Interviewer: The target is a DUF982 domain-containing protein from Phnomibacter, possibly just one domain of it. Its sequence is: MRNFTPEDLIAFHYNESSLTDTVAIAEALESSWPLQEKYRVIQDAARSLDRAKTAPRRQSVEAILAYGMAEIDTPTME

The starting binder is a nanobody: QVQLQESGGGLVQAGGSLRLSCAASGSISSNDPMGWYRQAPGKQREFVAISRNDDTLYAGSVKGRFTISRDNAKNTVYLQMNSLEPEDTAVYYCNVIFDGLVYWGQGTQVTVSA

Co-folded model of the target and the binder:
């Protein structure tokens, strides 16, 4: 199974991945709970930017995730 | 939210052909990837084909025999399956990636007899 970076997941969310990466990420999301959790964080960040009436750009989502991931050391603390 | 309905499955002899259809509800555009996967009994679901805009990708085992096509006016994706073999026997699932989420259909059975 390939390792996917936050940038890969952001591209997937915005339909900007290659078809090869799109298939790989979709399959990995079916079988990997840690990846599902990472992806949910990315989606929540993207949707929060949308609600602020600012069209989220990939760069803005990446910046928010870098900040938010530093605050969330372990997903199990939720 | 998106609902998917597959159709076109059935029983066919080896060497034969089938065409699967998958109709999607909702505001799907040509940029939202739609694809086909299959799952044989006792196996993991495996990728078959995917389409986004004019780009396509096929699994190696079906390349040259299967063709994915899409009618964006109907939000429908098709899978033309030629030169079918018993090893193609599986439940075929349509999917779409929309608004960052993967949606799956209920599946349609394809059975290829020797």
């Amino acid at each position: 199974m390939r390792n996917f970076t936050p940038e890969d997941l952001i591209a997937f969310h915005y339909n900007e991945s290659s078809l090869t990466d799109t298939v790989a990420i979709a399959e990995a999301l079916e079988s990997s709970w840690p990846l599902q959790e990472k992806y949910r964080v990315i989606q929540d960040a993207a949707r929060s930017l949308d609600r602020a009436k600012t069209a989220p750009r990939r760069q803005s989502v990446e910046a928010i995730l870098a900040y938010g991931m530093a605050e969330i050391d372990t997903p199990t603390m939720e | 939210q998106v609902q998917l309905q597959e159709s076109g499955g059935g029983l066919v002899q080896a060497g034969g052909s089938l065409r699967l259809s998958c109709a999607a509800s909702g505001s799907i555009s040509s940029n939202d990837p739609m694809g086909w996967y299959r799952q044989a009994p006792g196996k993991q679901r495996e990728f078959v084909a995917i389409s986004r805009n004019d780009d396509t990708l096929y699994a190696g085992s079906v390349k040259g025999r299967f063709t994915i096509s899409r009618d964006n006016a109907k939000n429908t994706v098709y899978l033309q399956m030629n030169s079918l073999e018993p090893e193609d026997t599986a439940v075929y699932y349509c999917n779409v990636i929309f608004d960052g989420l993967v949606y799956w259909g209920q599946g349609t059975q394809v059975t290829v007899s020797a």

Where does it sit?

Designer: On a mostly helical surface. Numbering runs sequentially along each chain rather than by an antibody scheme. The binder's CDR1 loop meets target N15 and T22, CDR2 gathers around target L19, and CDR3 reaches target F12, Y39, Q43 and R47. Framework residues rest against target V23, E27 and E30. All structures and binding effects here come from computational prediction, not laboratory measurement.

Interviewer: Call the best design so far the baseline, and make each mutant from it. How does D32E/L57V alter the interaction?

Designer: It leaves the predicted interaction about the same. Binder D32 hydrogen-bonds to target N15, whereas the longer glutamate only grazes it, and binder R52 picks up a bond to N15, perhaps compensating. Valine at 57 still lies against target L19. Neither mutation is kept.

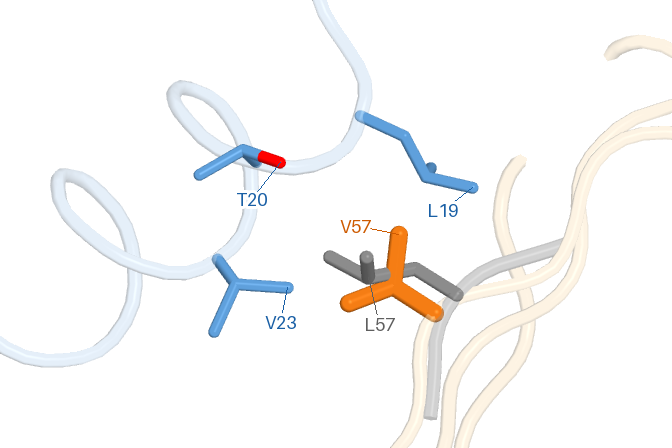
L57V near target L19, T20 and V23, with the old side chain gray, the new one orange and target residues blue. Here and below, any dashes link polar atoms that lie close in one sampled model; a bond that most other predictions lack is treated as absent in the text.

Interviewer: Before I put R52F/D99E on the order sheet, does it hurt binding?

Designer: Yes, predicted binding suffers badly. In the baseline, binder R52 hydrogen-bonds to the backbone of target S17 and leans on L19, while the backbone of binder D99 bonds to target R47. Phenylalanine cannot supply arginine's hydrogen bond, but the mutant has no reliable placement, and either mutation could be responsible.

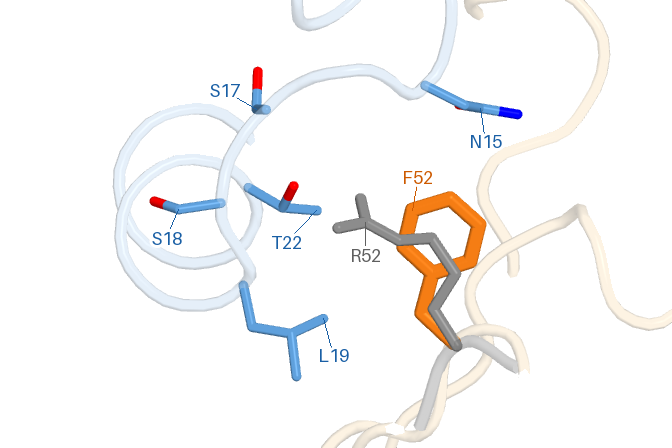
R52F beside target N15, S17, S18, L19 and T22.

Interviewer: Tell me plainly whether P33Y/L57Q helps or harms.

Designer: It harms predicted binding severely. Binder P33 normally rests on target T22, and binder L57 on target L19. The mutant's contacts are uncertain. Tyrosine may crowd or reshape CDR1, and polar glutamine may be a poor partner for a leucine.

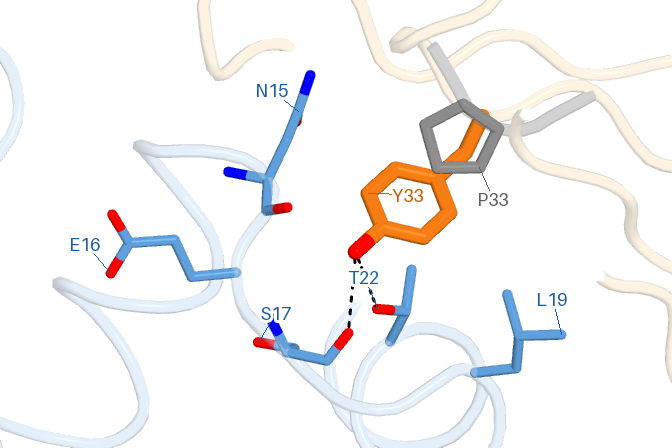
P33Y beside target N15, E16, S17, L19 and T22.

Interviewer: Judge D55Y/I97N: does binding drop?

Designer: Yes, it is predicted to drop steeply, with no convincing bound arrangement. The baseline sets binder D55 against target L19 and binder I97 against target F12. Asparagine may cover that aromatic ring poorly, although the bulky tyrosine could also contribute.

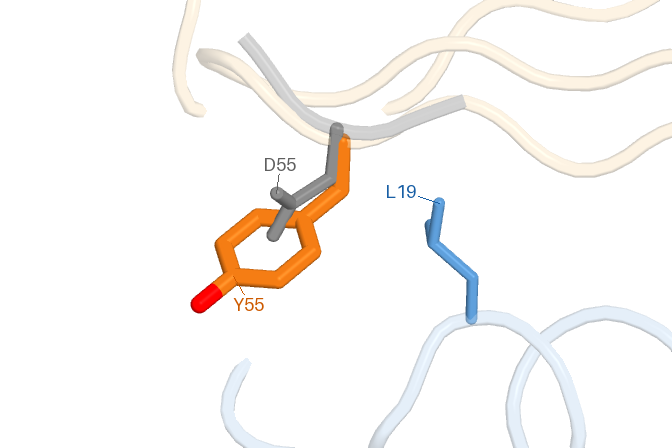
D55Y near target L19, with the mutant laid onto the baseline's pose.

Interviewer: Sort L57Y/I97E into a bin: stronger binder, weaker binder, or no change.

Designer: A much weaker binder, by prediction. The mutations replace the binder's hydrophobic partners for target L19 and F12, and no trustworthy complex emerges. Burying a charged glutamate beside F12 is a plausible cost, but I cannot separate it from the tyrosine's effect.

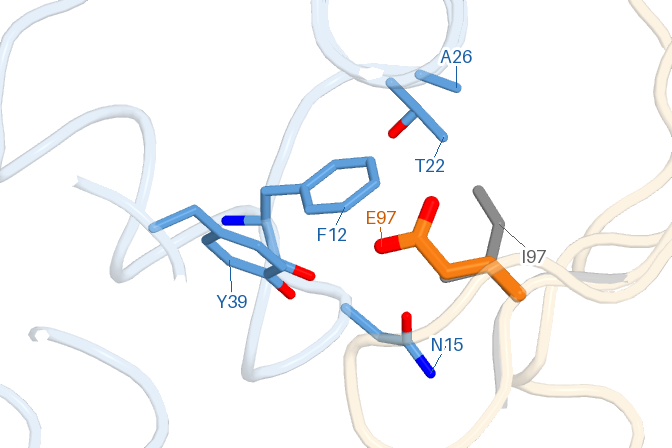
I97E near target F12, N15, T22, A26 and Y39, with the mutant laid onto the baseline's pose.

Interviewer: True or false: D32K/G100D binds less tightly than the baseline.

Designer: True, far less tightly in the prediction. Binder D32 ordinarily bonds to target N15, and the backbone of binder G100 to target Y39 and Q43. Such a close backbone approach may leave little room for a side chain. That is inference, since lysine arrives too and the mutant's position is unresolved.

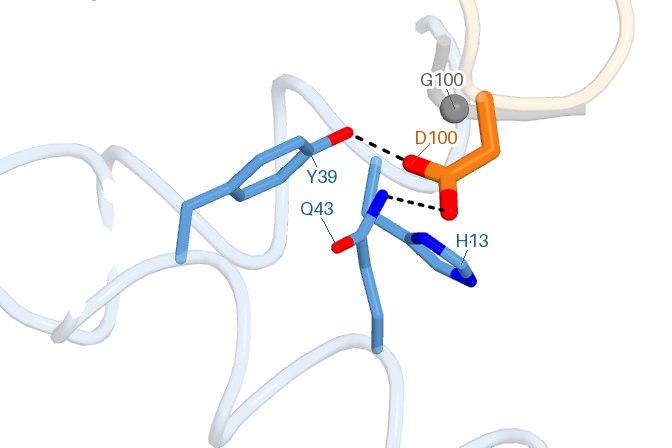
G100D beside target H13, Y39 and Q43.

Interviewer: How does R52L/V102A alter the interaction?

Designer: The modelled interaction is greatly diminished, leaving no dependable structure to inspect. Leucine cannot reproduce arginine's bond to the target S17 backbone. Binder V102 only brushes target F12 and A26, and alanine has even less reach. Both changes could matter.

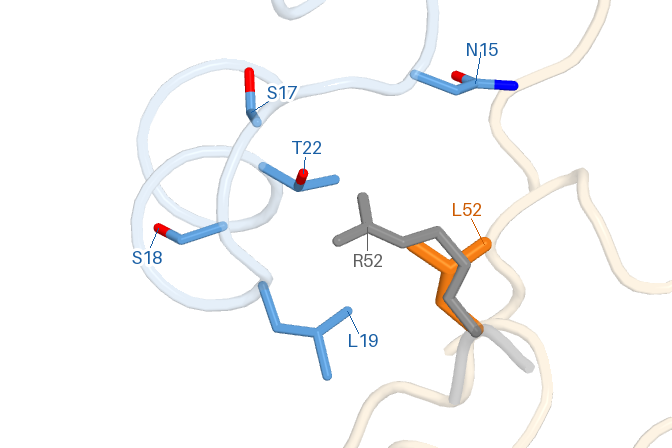
R52L beside target N15, S17, S18, L19 and T22.

Interviewer: Before I order R52T on its own, does it hurt?

Designer: Yes, predicted binding suffers. Threonine keeps the contact with target L19 but loses the hydrogen bond to the S17 backbone. This single mutation suggests that arginine's length and polar tip matter for reaching the target's loop.

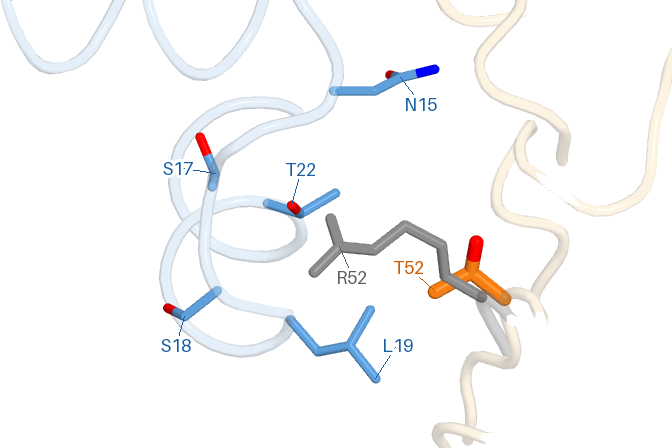
R52T beside target N15, S17, S18, L19 and T22.

Interviewer: Plainly, does N31T/I97Q help or harm?

Designer: It harms computed binding. Binder position 31 keeps its backbone bond to target N15. Glutamine at 97 still touches target F12 and adds hydrogen bonds to that residue's backbone and to target N15, so the contacts alone do not explain the decline. Perhaps the new bonds fail to repay the cost of stripping water from the amide.

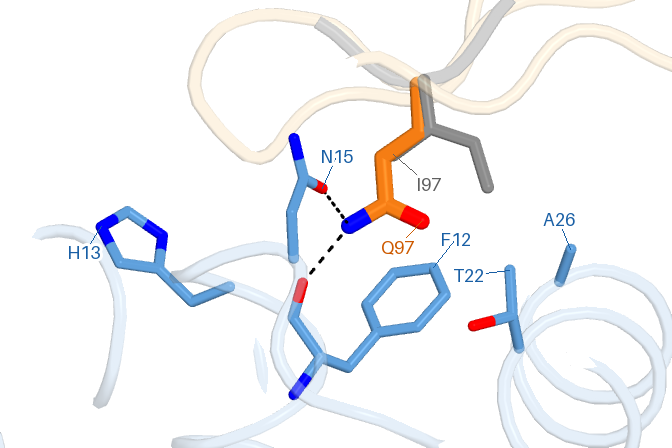
I97Q among target F12, H13, N15, T22 and A26.

Interviewer: Judge I97V: does binding drop?

Designer: No, it is expected to hold steady. Valine meets target F12 just as isoleucine does. Both are hydrophobic and branch next to the backbone, so the extra carbon seems dispensable. With no gain, the baseline keeps isoleucine.

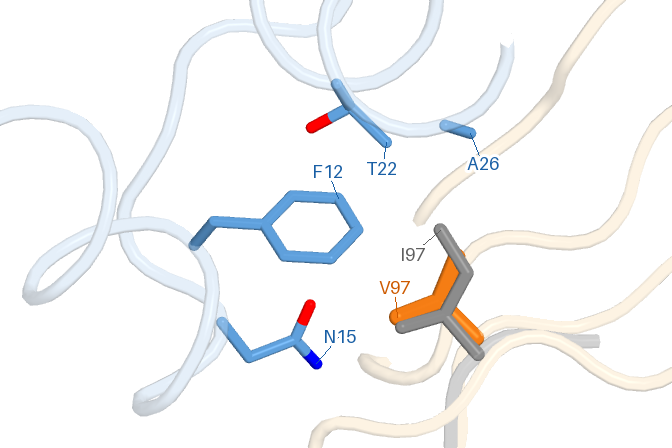
I97V among target F12, N15, T22 and A26.

Interviewer: Which bin for L57F: stronger, weaker, or no change?

Designer: No real change in predicted binding. Phenylalanine preserves the contact with target L19 and extends to T20. The position apparently has room for a ring without benefiting from it, and the starting design remains the baseline.

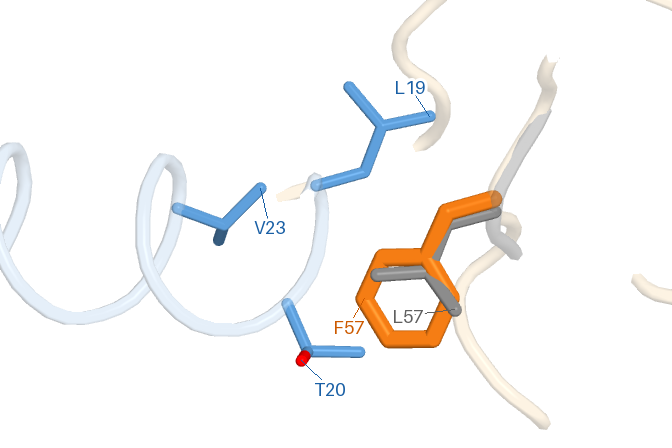
L57F beside target L19, T20 and V23.

Interviewer: True or false: L101D/V102I binds less tightly than the baseline.

Designer: False; it is predicted to bind more tightly. Binder L101 hardly reaches target Q43 and R47, whereas aspartate hydrogen-bonds to Q43 and forms a salt bridge with positively charged R47. Isoleucine at 102 turns valine's glancing contact with target F12 and A26 into proper packing. Binder Y37 loses its contact with target E27. Each mutation seems to suit its surroundings, so neither gets sole credit, and both enter the baseline.

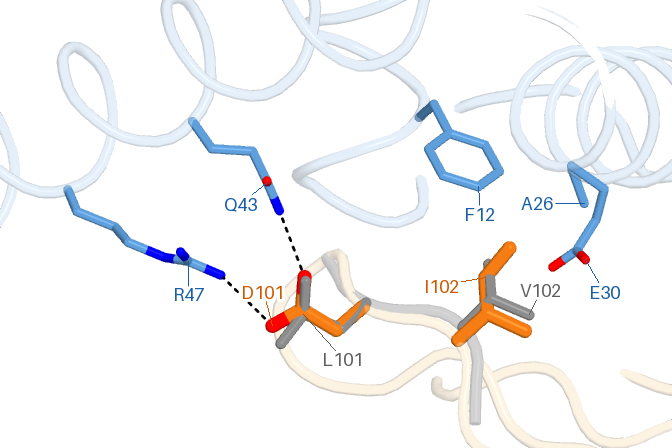
L101D and V102I with target F12, A26, E30, Q43 and R47.

Interviewer: How does F98K alter the interaction from there?

Designer: The computed interaction is essentially unaltered. Neither phenylalanine nor lysine at binder position 98 makes lasting contact with the target, which may explain the tolerance. Binder P33 gains a contact with target N15, but the mutation is not carried forward.

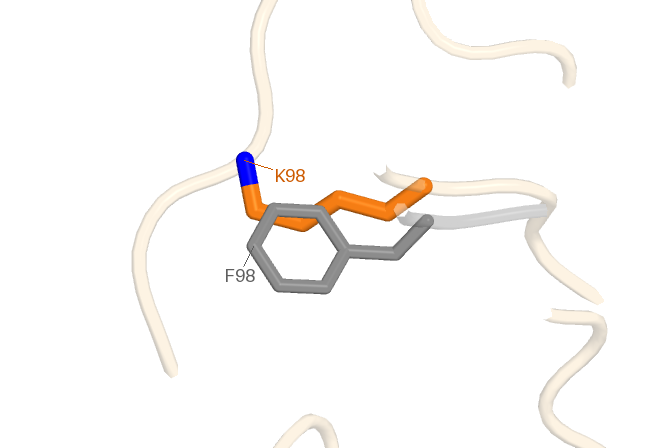
F98K, with no target residue close enough to be drawn.

Interviewer: Before I50Y/I97T goes on the order sheet, does it hurt?

Designer: Yes, predicted binding suffers greatly, and the mutant cannot be placed with confidence. Binder I50 normally nestles against target L19 and V23, where tyrosine may be too large. Threonine at 97 resembles the tolerated valine in shape but would bring a hydroxyl near target F12. Either could spoil the fit.

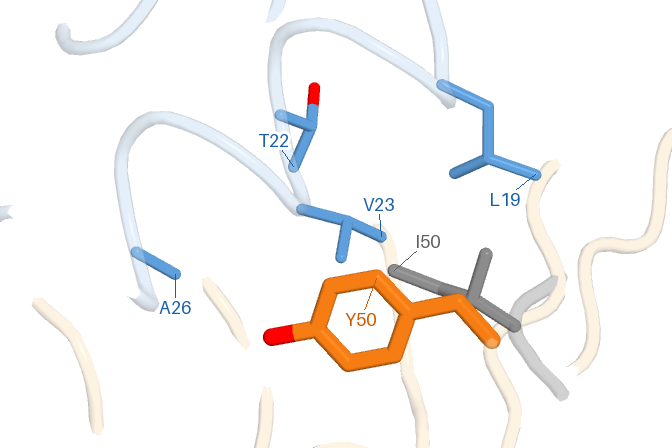
I50Y beside target L19, T22, V23 and A26.

Interviewer: Tell me plainly, does D32A/G100K help or harm?

Designer: It harms modelled binding heavily. Alanine cannot make binder D32's side-chain bond to target N15, and lysine may obstruct the binder backbone's approach to target Y39 and Q43, though the new geometry is unclear. Both mutants that replace G100 also change position 32, so the cause remains open.

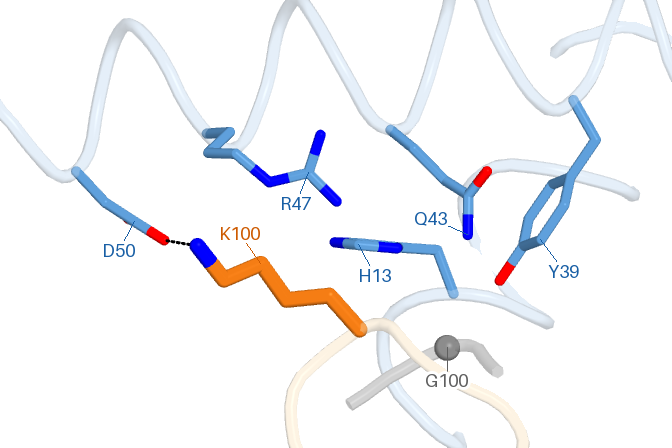
G100K near target H13, Y39, Q43, R47 and D50.

Interviewer: Judge I97L/I102L: does binding drop?

Designer: Yes, it drops in the prediction. Leucine at 97 still meets target F12, while leucine at 102 holds on to target A26 but loses F12. Size and hydrophobicity hardly change, which suggests that branching matters at one or both positions.

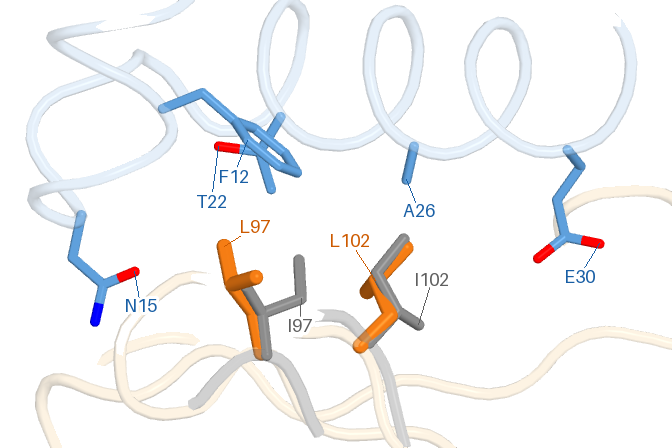
I97L and I102L with target F12, N15, T22, A26 and E30.

Interviewer: Sort R52Y: stronger, weaker, or no change?

Designer: Much weaker, as modelled. Tyrosine stays against target L19 but trades the bond to the S17 backbone for one to the N15 backbone. A rigid ring with a hydroxyl seems a poor substitute for arginine's flexible, charged side chain.

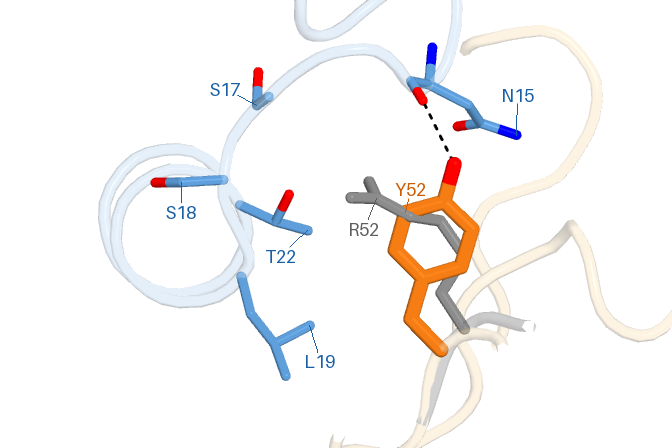
R52Y beside target N15, S17, S18, L19 and T22.

Interviewer: True or false: I102Y binds less tightly than the baseline.

Designer: True, and the predicted loss is large. Tyrosine retains contact with target A26 but gives up F12, as leucine does. Its ring probably cannot settle where the more compact isoleucine touches both.

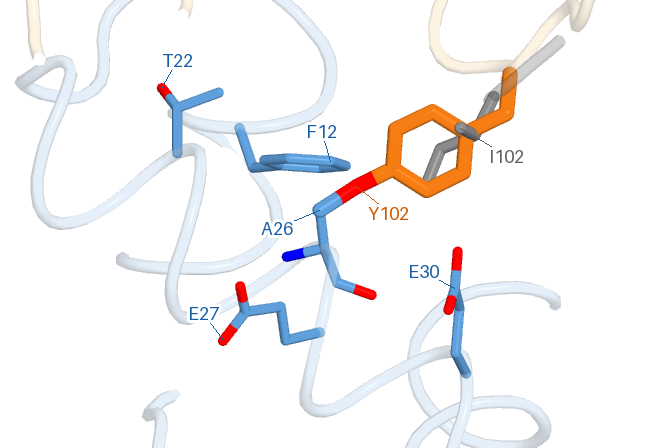
I102Y near target F12, T22, A26, E27 and E30.

Interviewer: How does N53G alter the interaction?

Designer: The predicted interaction is enhanced, and the mutation is kept. Binder position 53 has no persistent target contact before or after, so direct contacts do not explain it. Elsewhere, target N15 gains a hydrogen bond from binder R52 and packing from binder P33, while losing its bond to binder D32. Glycine may let CDR2 adjust, although each gained contact also appears in a neutral mutant.

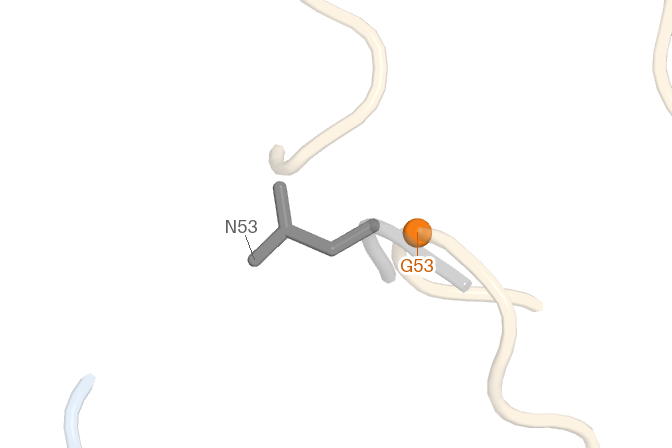
N53G, with no target residue near enough to be drawn.

Interviewer: Which design is best overall?

Designer: The one carrying N53G/L101D/V102I. It is predicted to bind far better than the start, with moderate confidence in its interface. Its sequence is: QVQLQESGGGLVQAGGSLRLSCAASGSISSNDPMGWYRQAPGKQREFVAISRGDDTLYAGSVKGRFTISRDNAKNTVYLQMNSLEPEDTAVYYCNVIFDGDIYWGQGTQVTVSA

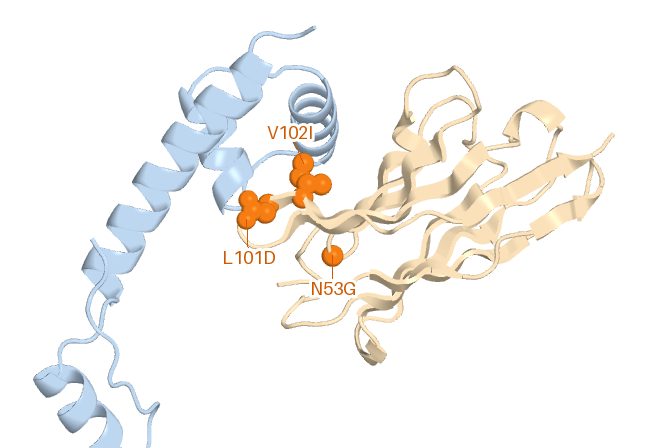
The whole final complex, with the target pale blue, the binder pale orange and side chains that differ from the start as orange spheres.

Interviewer: So what does this target want from a binder?

Designer: The predictions favor compact hydrophobic side chains against target F12: isoleucine or valine at binder 97, and isoleucine at 102, which also reaches target A26. Alongside that isoleucine they favor aspartate at 101, facing target Q43 and R47. In CDR2 they favor arginine at 52 for the target's loop around N15 and S17, with glycine at 53.

The modelled interface also keeps binder F47, I50, D55 and L57 over the target's L19 and V23 patch, binder W104 on target E30, and backbone bonds from binder N31, D99 and G100. Binder position 57 accepts other hydrophobic residues, and 98 accepts lysine.

The predictions argue against replacing binder R52 or putting tyrosine at 102. More tentatively, because the evidence comes from paired mutations, they disfavor polar residues at 97, leucines at 97 and 102 together, tyrosine at 33 or 50, and a charged side chain in place of G100.